# Tuning a minibinder against a gp6-like connector protein

The target is a phage gp6-like head-tail connector protein from Chloroflexota. The site runs along a helical stretch and across neighbouring strands to the target's C-terminus.

Target sequence: MANILTTAEAASVLRCTIDNEEMLRLLPQVDAYIKRATGRDWTADPVIAPEAKNAARMLLVLWFENPGMIASGIATLNHGLTAALVQLEAMALNYHTFEGLSGSGYISLPGVKRGDVVASVTGIIGLSGDQSASFETVISLDDHLKQVASDLSGKWFRAHIIPPGDL

Starting 72-residue minibinder: DSDGDIREEPQRRIERKVRRLKRVLRRLRRDFDSDNSENYKEITFAIETAKYLNPYAALVYIRKTIRRVLSQ

Predicted structure:
Amino acid sequence: MANILTTAEAASVLRCTIDNEEMLRLLPQVDAYIKRATGRDWTADPVIAPEAKNAARMLLVLWFENPGMIASGIATLNHGLTAALVQLEAMALNYHTFEGLSGSGYISLPGVKRGDVVASVTGIIGLSGDQSASFETVISLDDHLKQVASDLSGKWFRAHIIPPGDL
Amino acid sequence: DSDGDIREEPQRRIERKVRRLKRVLRRLRRDFDSDNSENYKEITFAIETAKYLNPYAALVYIRKTIRRVLSQ
């Protein structure tokens, strides 16, 4: 039952105690709003995206300090929150988080199709930065990503995989 | 060394498309000036918001904005 933000993270950004009643009430509401606005339940990811935490922090602060706020017409007043949500919406279908294999082989990645372009692969746990060289550049098997490097077990990655028609 | 890659990386292709679509968006805004303030405002907001987006998110967002405006 994890939220996008932990209670420690939320309390830190609001400068309040972890048992603050308003903060605790807002956390599931922030998650629900972001899920509706972006089309993805970001709490379901094995590693919660930093972009989702950023959007959640911004929305939490906004609602904590402005409990009656309505989003209509706010676009000109809050480019930052709009950008954060638009970015998550754009990521919702094309970013995939996965653990590496102990040897080369095919990683199960439901929803990707043969011919999709592997635009980037970034290490998020155990490695950092661009790891694209460890994987194929174009999906060669439906619902899979081919790892070409050996022994990436215990390491986690995020791939940006784009249908060729979107390029 | 001087020849550059024959095959563009996906990131560079996305960035080029974003630049192209920004130009389309600005041109489209011109067509909606004082007679359609809602579309003019929406395009203006989108141009500003895109400054805070990574290239892929900008591509998706600008395409959606153009499609929405043109499907009115």
């Amino acid at each position: 039952m994890a939220n996008i933000l932990t209670t420690a993270e939320a309390a830190s950004v609001l400068r309040c105690t972890i048992d603050n009643e308003e903060m605790l009430r807002l956390l599931p509401q922030v998650d629900a709003y972001i899920k509706r606005a972006t089309g993805r339940d970001w709490t379901a990811d094995p590693v919660i995206a930093p972009e989702a935490k950023n959007a959640a922090r911004m929305l939490l602060v906004l609602w904590f300090e402005n409990p009656g706020m309505i989003a209509s017409g706010i676009a000109t007043l809050n480019h930052g929150l709009t950008a954060a949500l638009v970015q998550l919406e754009a990521m919702a279908l094309n970013y995939h988080t996965f653990e590496g294999l102990s040897g080369s082989g095919y990683i199960s990645l439901p929803g990707v199709k043969r011919g999709d372009v592997v635009a980037s692969v970034t290490g998020i746990i155990g490695l950092s930065g661009d790891q694209s060289a460890s994987f194929e550049t174009v999906i060669s098997l439906d619902d899979h990503l081919k790892q070409v490097a050996s022994d990436l077990s215990g390491k986690w990655f995020r791939a940006h995989i784009i249908p060729p028609g979107d390029l | 060394d001087s020849d550059g890659d024959i095959r563009e990386e996906p990131q560079r292709r996305i960035e080029r498309k974003v630049r192209r679509l920004k130009r389309v968006l600005r041109r489209l805004r011109r067509d909606f000036d004082s007679d359609n303030s809602e579309n003019y405002k929406e395009i203006t907001f989108a141009i500003e918001t895109a400054k805070y987006l990574n290239p892929y998110a900008a591509l998706v967002y600008i395409r959606k904005t153009i499609r929405r405006v043109l499907s009115q």

Initially, binder helix 2 and the following loop lie along target His79 to Gln87. Helix 1 meets target Val117, Ala119 and Leu167, while helix 3 reaches from target Val86 to Asp166. All structures and binding outcomes here are predicted, not measured. Every swap is made in the binder, on the best design so far, called the parent sequence.

## 1. Arg7→Lys

Here Arg7→Lys keeps predicted binding about steady. Both side chains are positively charged, and neither makes a lasting contact with the target from this loop position. The parent sequence keeps Arg7.

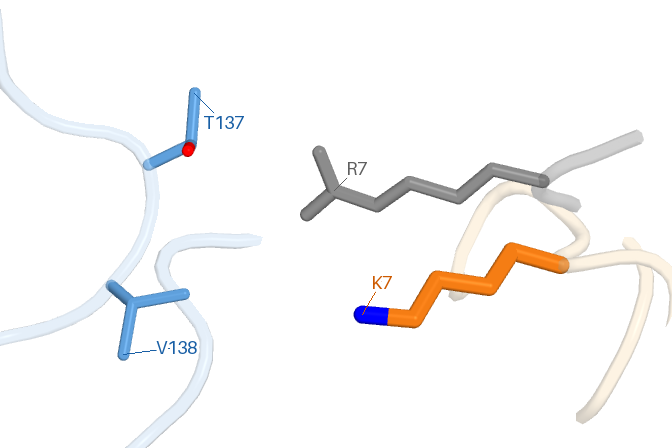
Arg7→Lys near target Thr137 and Val138, with the old side chain gray, the new one orange and target residues blue. Throughout, dashed lines are the polar contacts of just the one model drawn; the text counts only contacts that most of the models share.

## 2. Thr49→Val

With Thr49→Val present, the binder's hold on the target is expected to tighten. In helix 2, threonine hydrogen-bonds to target His79 and rests against Thr82 and Ala83. Valine replaces the hydroxyl with a methyl and packs against all of them, suggesting that nonpolar fit is worth more here than the hydrogen bond. Val49 is carried forward.

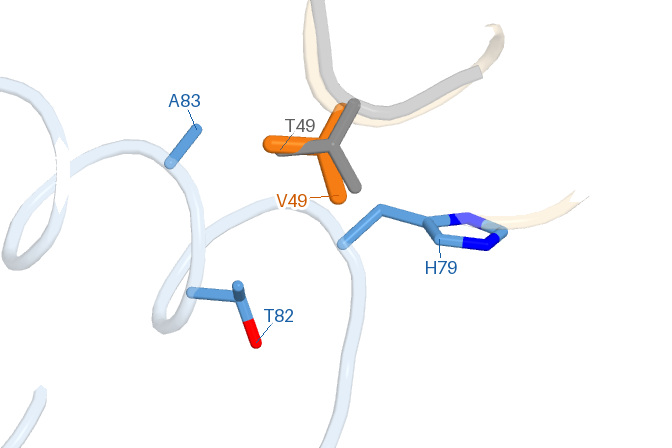
Thr49→Val beside target His79, Thr82 and Ala83.

## 3. Ile6→Pro, Tyr56→His and Leu59→Phe

Set against the parent sequence, the variant with Ile6→Pro, Tyr56→His and Leu59→Phe has superior predicted binding. Loop position 6 has no stable contact either way. In helix 3, histidine retains tyrosine's packing on target Asn94, His160 and Ile162 and its hydrogen bond to Asp166, but bonds to His160 in place of Asn94. Phe59 rests on target Asp166, which leucine only grazes.

Binder Ile14 also reaches target Ile162, binder Arg63 gains a salt bridge to target Asp166, and binder Val60 leaves target Ala90. A closer fit around the target's C-terminus may explain the gain, though no single swap can be credited. All three are kept.

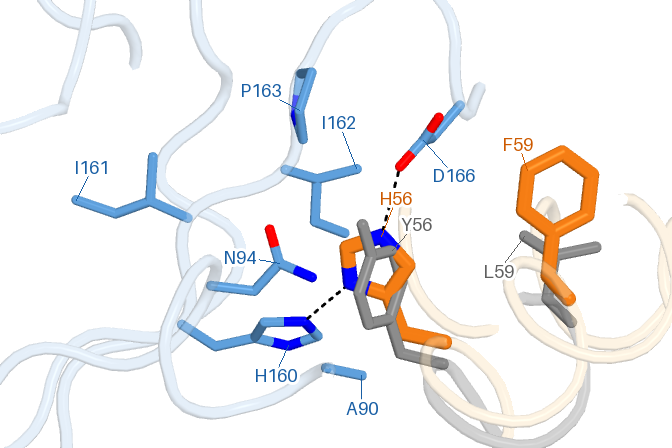
Tyr56→His and Leu59→Phe among target Asn94, His160, Ile162 and Asp166.

## 4. Phe45→Asn, Val49→Arg and Tyr61→Ser

Prediction places Phe45→Asn, Val49→Arg and Tyr61→Ser together far below the parent sequence. The original side chains cover target His79, Thr82, Ala83 and Val86, whereas the variant cannot be placed reliably. Removing two rings and crowding a long, charged residue against the target helix plausibly spoils the packing. The swaps are dropped.

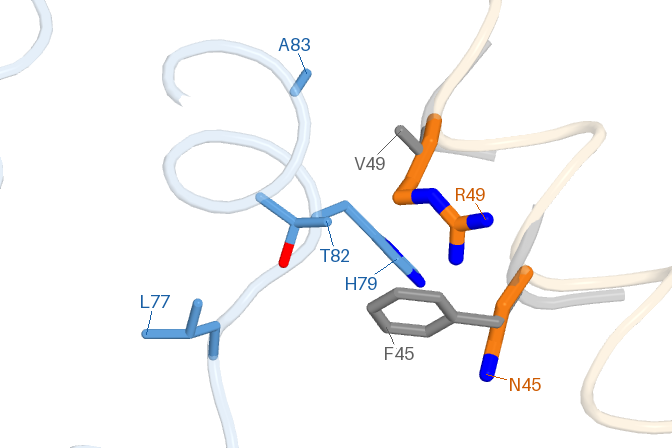
Val49→Arg and Phe45→Asn, overlaid on the parent's pose, near target His79, Thr82 and Ala83.

## 5. Ala57→Ser

Ala57→Ser leaves modelled binding about where it is. Either small residue sits against target Gln87 from helix 3, so the hydroxyl seems tolerated without adding anything. Binder Pro10 loses touch with target Ala119 at no evident cost. Ala57 stays.

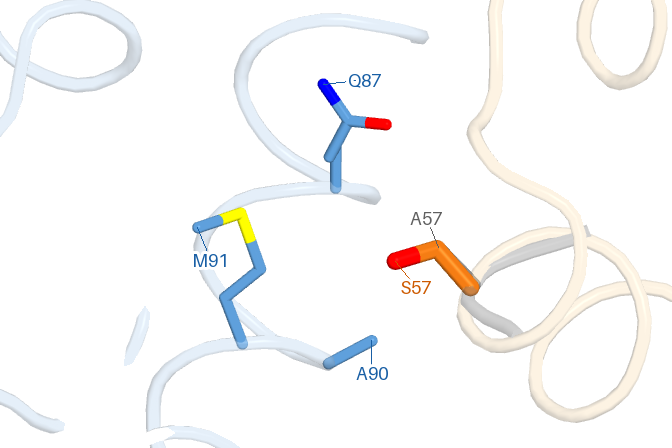
Ala57→Ser beside target Gln87, Ala90 and Met91.

## 6. Pro10→Ser, Asn54→Phe and His56→Phe

With Pro10→Ser, Asn54→Phe and His56→Phe in place, the predicted hold loosens. Ser10 in helix 1 keeps target Leu167 but loses Val117 and Ala119. Both phenylalanines pack against the target, but their rings cannot hydrogen-bond: position 54 loses its bonds to target Gln87, and position 56 those to target His160 and Asp166.

Binder residues 14, 57 and 59 also lose contacts, while 6 and 7 gain some. The missing polar bonds may contribute to the decline. None of the swaps is kept.

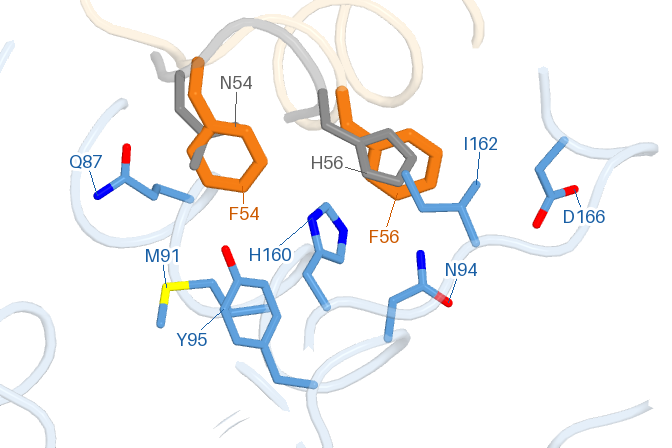
His56→Phe and Asn54→Phe with target Gln87, Met91, His160 and Asp166.

## 7. Phe45→Leu and Leu53→Asp

Compared with the parent sequence, the Phe45→Leu and Leu53→Asp variant is computed to bind far more weakly. No dependable complex emerges. In the parent, Phe45 covers target His79 and Thr82, and loop residue Leu53 nestles against target Ala83, Val86 and Gln87. Burying a carboxylate on that largely nonpolar patch is probably costly, though the lost ring may matter too. Both swaps are discarded.

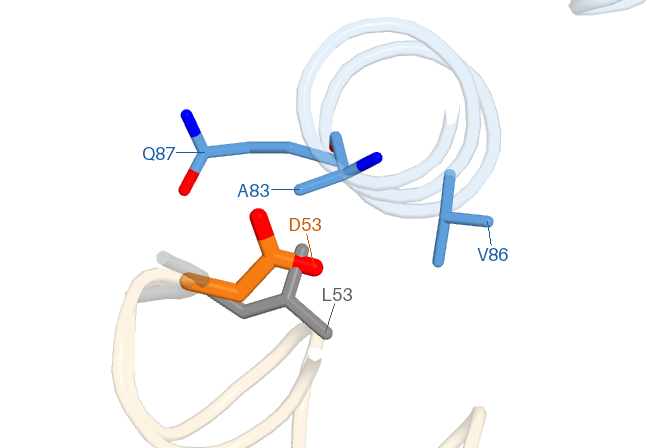
Leu53→Asp, overlaid on the parent's pose, against target Ala83, Val86 and Gln87.

## 8. Pro10→Ala

Modelling puts Pro10→Ala roughly level with the parent sequence. Alanine still touches target Val117 and Leu167 but gives up Ala119. In possible compensation, binder Arg7 picks up target Ala119 and the Val118 backbone, and binder Pro6 meets target Thr137. Pro10 is retained.

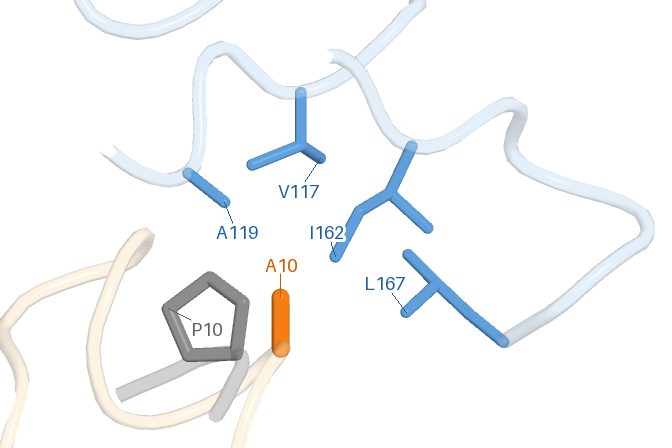
Pro10→Ala near target Val117, Ala119 and Leu167.

## 9. Pro10→Ile, Phe45→His and Glu48→Leu

Here Pro10→Ile, Phe45→His and Glu48→Leu lower predicted binding. Ile10 keeps target Val117 and Ala119 but loses Leu167. His45 hydrogen-bonds to target His79 yet no longer covers Thr82, while Leu48 leans on target His79 as glutamate does. Binder Ile14 and Val49 lose target Ile162 and His79, respectively. Thinner packing in several places may be responsible, and the parent sequence stands.

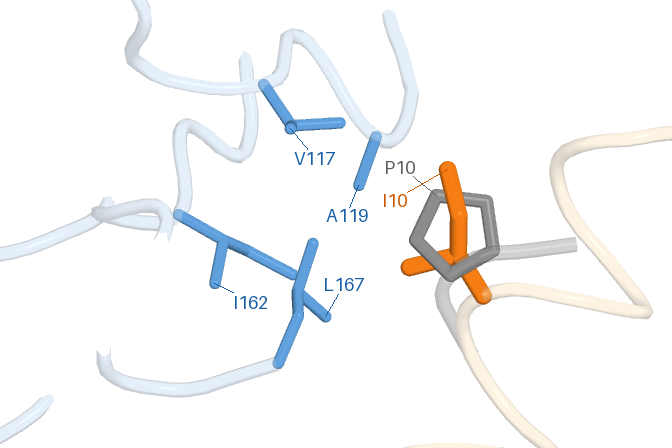
Pro10→Ile near target Val117, Ala119, Ile162 and Leu167.

## 10. Phe45→His and Lys64→Arg

Once Phe45→His and Lys64→Arg are present, the hold is expected to loosen. His45 again trades packing on target Thr82 for a hydrogen bond to His79. In helix 3, Arg64 forms a salt bridge with target Glu89, which lysine scarcely reaches. The new polar contacts apparently fail to repay the loss of the larger, more hydrophobic ring. The pair is not adopted.

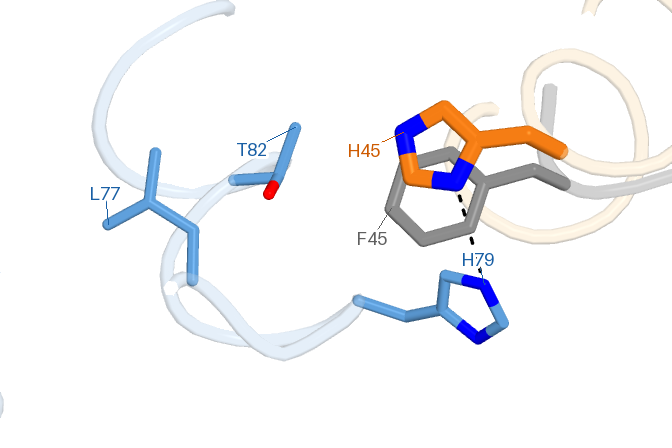
Phe45→His beside target Leu77, His79 and Thr82.

## 11. Phe45→Thr, Glu48→Val and Leu53→Glu

Next to the parent sequence, the variant with Phe45→Thr, Glu48→Val and Leu53→Glu has far inferior predicted binding. It finds no reliable position on the target. As in variant 7, the ring over target His79 and Thr82 disappears while an acid replaces the leucine facing target Ala83 and Val86. Two β-branched residues could also destabilize helix 2. Nothing carries forward.

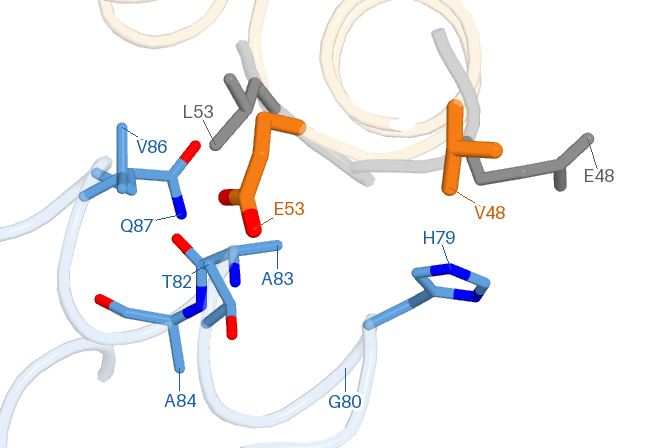
Leu53→Glu and Glu48→Val, overlaid on the parent's pose, along target His79, Ala83, Val86 and Gln87.

## 12. Asn54→Asp

Prediction places Asn54→Asp above the parent sequence. Both loop residues lie against target Gln87 and hydrogen-bond to it through backbone and side chain, so these contacts do not explain the gain. The similarly shaped but charged carboxylate might accept a stronger hydrogen bond. Asp54 joins the parent sequence.

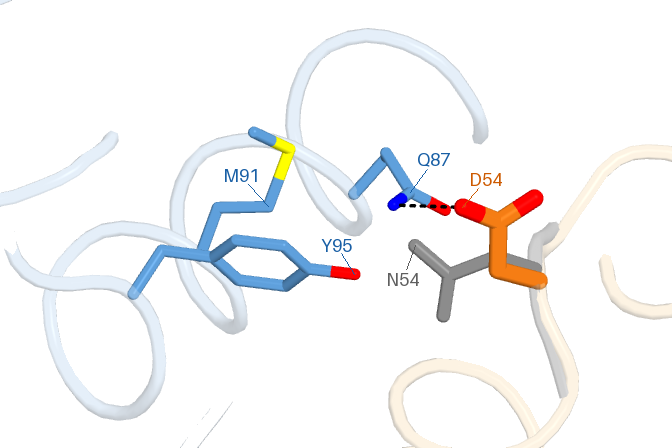
Asn54→Asp with target Gln87, Met91 and Tyr95.

## 13. Arg7→Trp, Pro10→Val and Asp54→Phe

Together, Arg7→Trp, Pro10→Val and Asp54→Phe sharply lower modelled binding. In the current parent, Arg7 hydrogen-bonds to target Val118 and Ser132; tryptophan only packs against target Ala119 and Ser120. Val10 merely brushes target Val117, Ile162 and Leu167. Phe54 reaches target Met91 and Tyr95 but forfeits the hydrogen bonds to Gln87, and binder Ile14 and Ala57 also lose contacts. As in variant 6, aromatic bulk seems a poor substitute for polar bonds. The swaps are set aside.

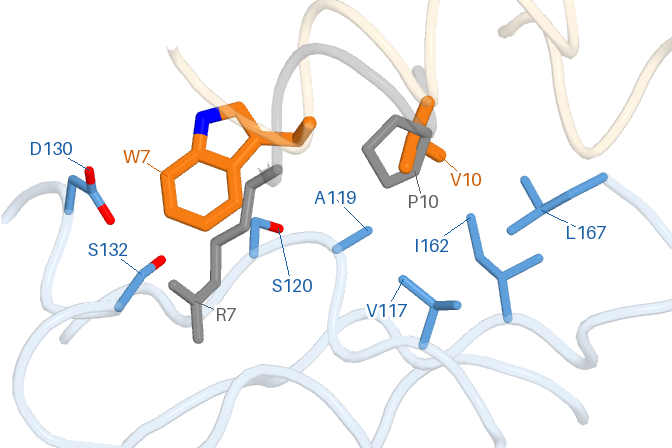
Arg7→Trp and Pro10→Val near target Val117, Ala119, Ser120 and Ser132.

## 14. Gln11→Met, Lys17→Phe and Val60→Lys

With Gln11→Met, Lys17→Phe and Val60→Lys, the predicted hold loosens greatly, and no trustworthy complex forms. In the parent, Gln11 has no lasting contact and Val60 only grazes target Asp166, but Lys17 in helix 1 hydrogen-bonds to the backbone of target Leu167. A phenyl ring cannot supply that bond, which is one possible cause. The parent sequence is unchanged.

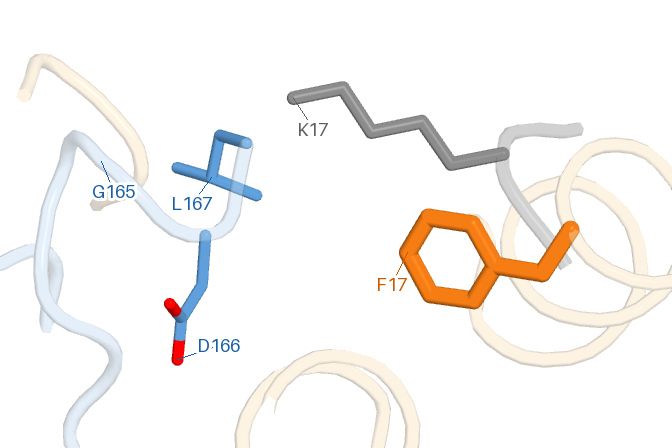
Lys17→Phe, overlaid on the parent's pose, by target Gly165, Asp166 and Leu167.

## 15. Glu48→Leu and Phe59→Asn

Set against the parent sequence, the Glu48→Leu and Phe59→Asn variant is predicted to bind far worse. The parent's Glu48 rests on target His79 and its Phe59 on target Asp166, but the variant's placement is uncertain. Leu48 still allows a complex in variant 9, which casts suspicion on Asn59 without isolating it. Neither is kept.

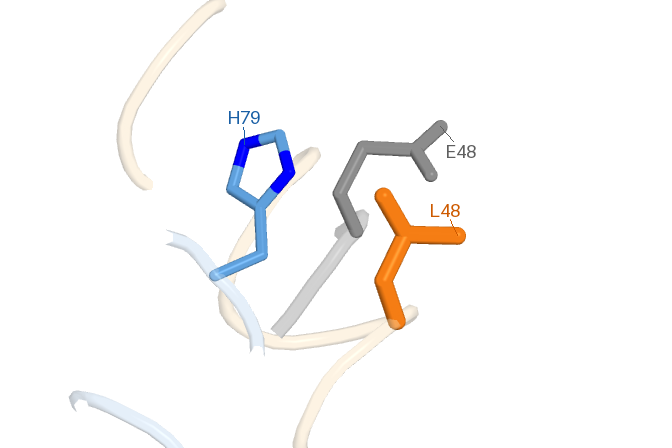
Glu48→Leu, overlaid on the parent's pose, next to target His79.

## 16. Pro10→Trp and Val49→Asn

Modelling ranks Pro10→Trp with Val49→Asn far below the parent sequence, with no convincing bound arrangement. Tryptophan may be too large where proline meets target Val117. Asparagine returns polarity to the spot facing target His79, Thr82 and Ala83, where variant 2 favors a nonpolar group. Either could be responsible, and both are dropped.

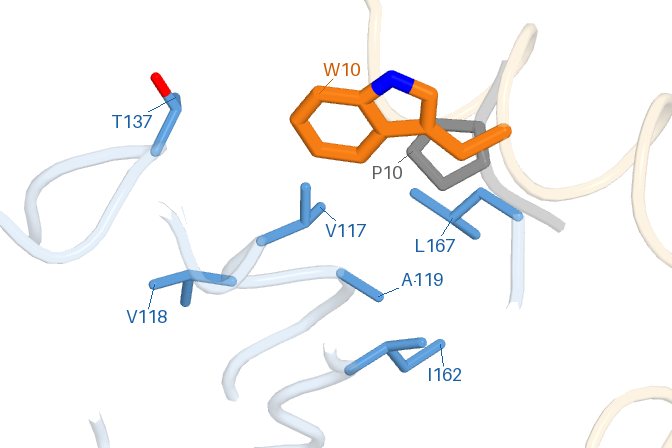
Pro10→Trp near target Val117, Ala119 and Leu167.

## 17. Ile14→Trp

Here Ile14→Trp greatly lowers predicted binding. From helix 1, tryptophan keeps isoleucine's contacts with target Ile162 and Leu167 and adds a hydrogen bond to the Asp166 backbone. However, binder His56 loses its packing on target Asn94 and Asp166 and its hydrogen bond to target His160. The large ring appears to disturb the fit of neighbouring helix 3. Ile14 stays.

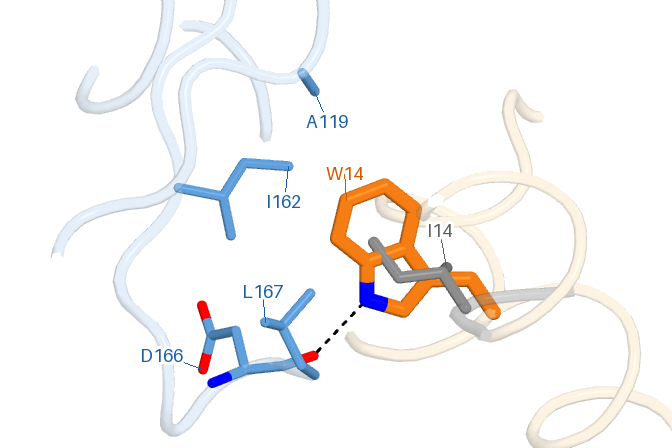
Ile14→Trp among target Ala119, Ile162, Asp166 and Leu167.

## 18. Val49→Thr, His56→Tyr and Tyr61→Phe

With Val49→Thr, His56→Tyr and Tyr61→Phe present, the hold is expected to loosen. Thr49 again hydrogen-bonds to target His79 instead of packing on it, and Tyr56 bonds to target Asn94 instead of His160. Phe61, like tyrosine, covers target Val86. Binder Tyr52 gains target His79, while binder Ile14 loses target Ile162. The result agrees with variant 2, although each swap's share is unknown. The parent sequence remains.

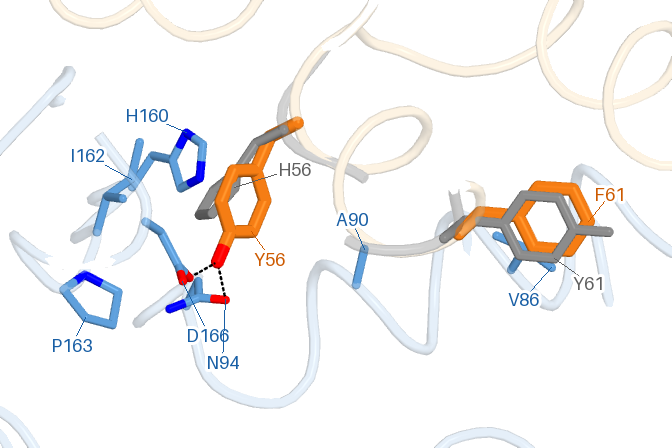
His56→Tyr and Tyr61→Phe with target Val86, Asn94, His160 and Asp166.

## 19. Val60→Leu and Lys64→Arg

Compared with the parent sequence, the Val60→Leu and Lys64→Arg variant shows superior predicted binding. Valine only skims target Asp166, and leucine extends that light touch to Ala90 and Asn94. Arg64 turns a marginal contact with target Glu89 into a salt bridge, and binder Phe45 gains target Asn78. The bridge plausibly helps, but it also appears in the weaker variant 10, so it cannot guarantee a gain. Both swaps are kept.

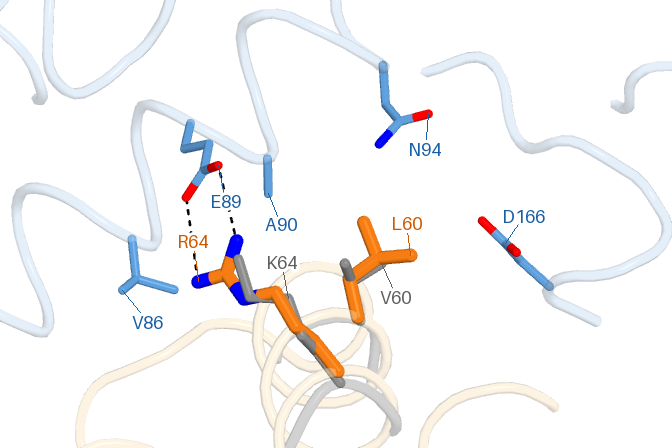
Val60→Leu and Lys64→Arg near target Glu89, Ala90, Asn94 and Asp166.

## The resulting design

The best design overall is variant 19: DSDGDPREEPQRRIERKVRRLKRVLRRLRRDFDSDNSENYKEITFAIEVAKYLDPHAAFLYIRRTIRRVLSQ

It carries Ile6→Pro, Thr49→Val, Asn54→Asp, Tyr56→His, Leu59→Phe, Val60→Leu and Lys64→Arg. Its predicted binding is far better than the starting design's, and its interface is modelled with confidence.

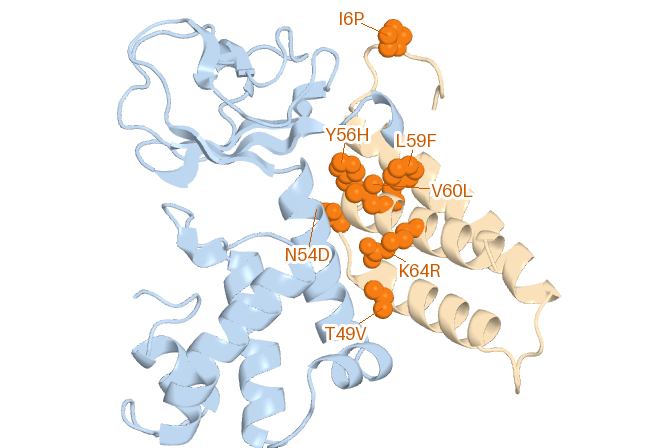
The final complex, with the target pale blue, the binder pale orange and side chains that differ from the start as orange spheres.

## What this target wants from a binder

Along target His79 to Val86, the predictions favor hydrophobic cover from binder Phe45, Val49 and Leu53, with an aromatic ring at 61. Beside this patch, they favor a short hydrogen-bond acceptor at 54, preferably aspartate, facing target Gln87. Val49 and Asp54 are the only gains shown by single swaps.

Around the target's C-terminus, the favored binder has a compact residue at 10, a medium aliphatic one at 14 and Lys17 bonding to target Leu167. It pairs His56 with target His160 and Asp166, and rests Phe59 on that same aspartate. Leu60 accompanies Arg63 and Arg64, which form salt bridges to target Asp166 and Glu89. Most of these preferences rest on combined swaps or on contacts alone.

The predictions disfavor tryptophan at binder position 14. Less certainly, because the swaps come in groups, they argue against acids at 53, arginine or asparagine at 49, phenylalanine at 54, bulky residues at 10, and replacing Lys17, Phe45 or Phe59. An added hydrogen bond does not appear to be worth the loss of good packing nearby.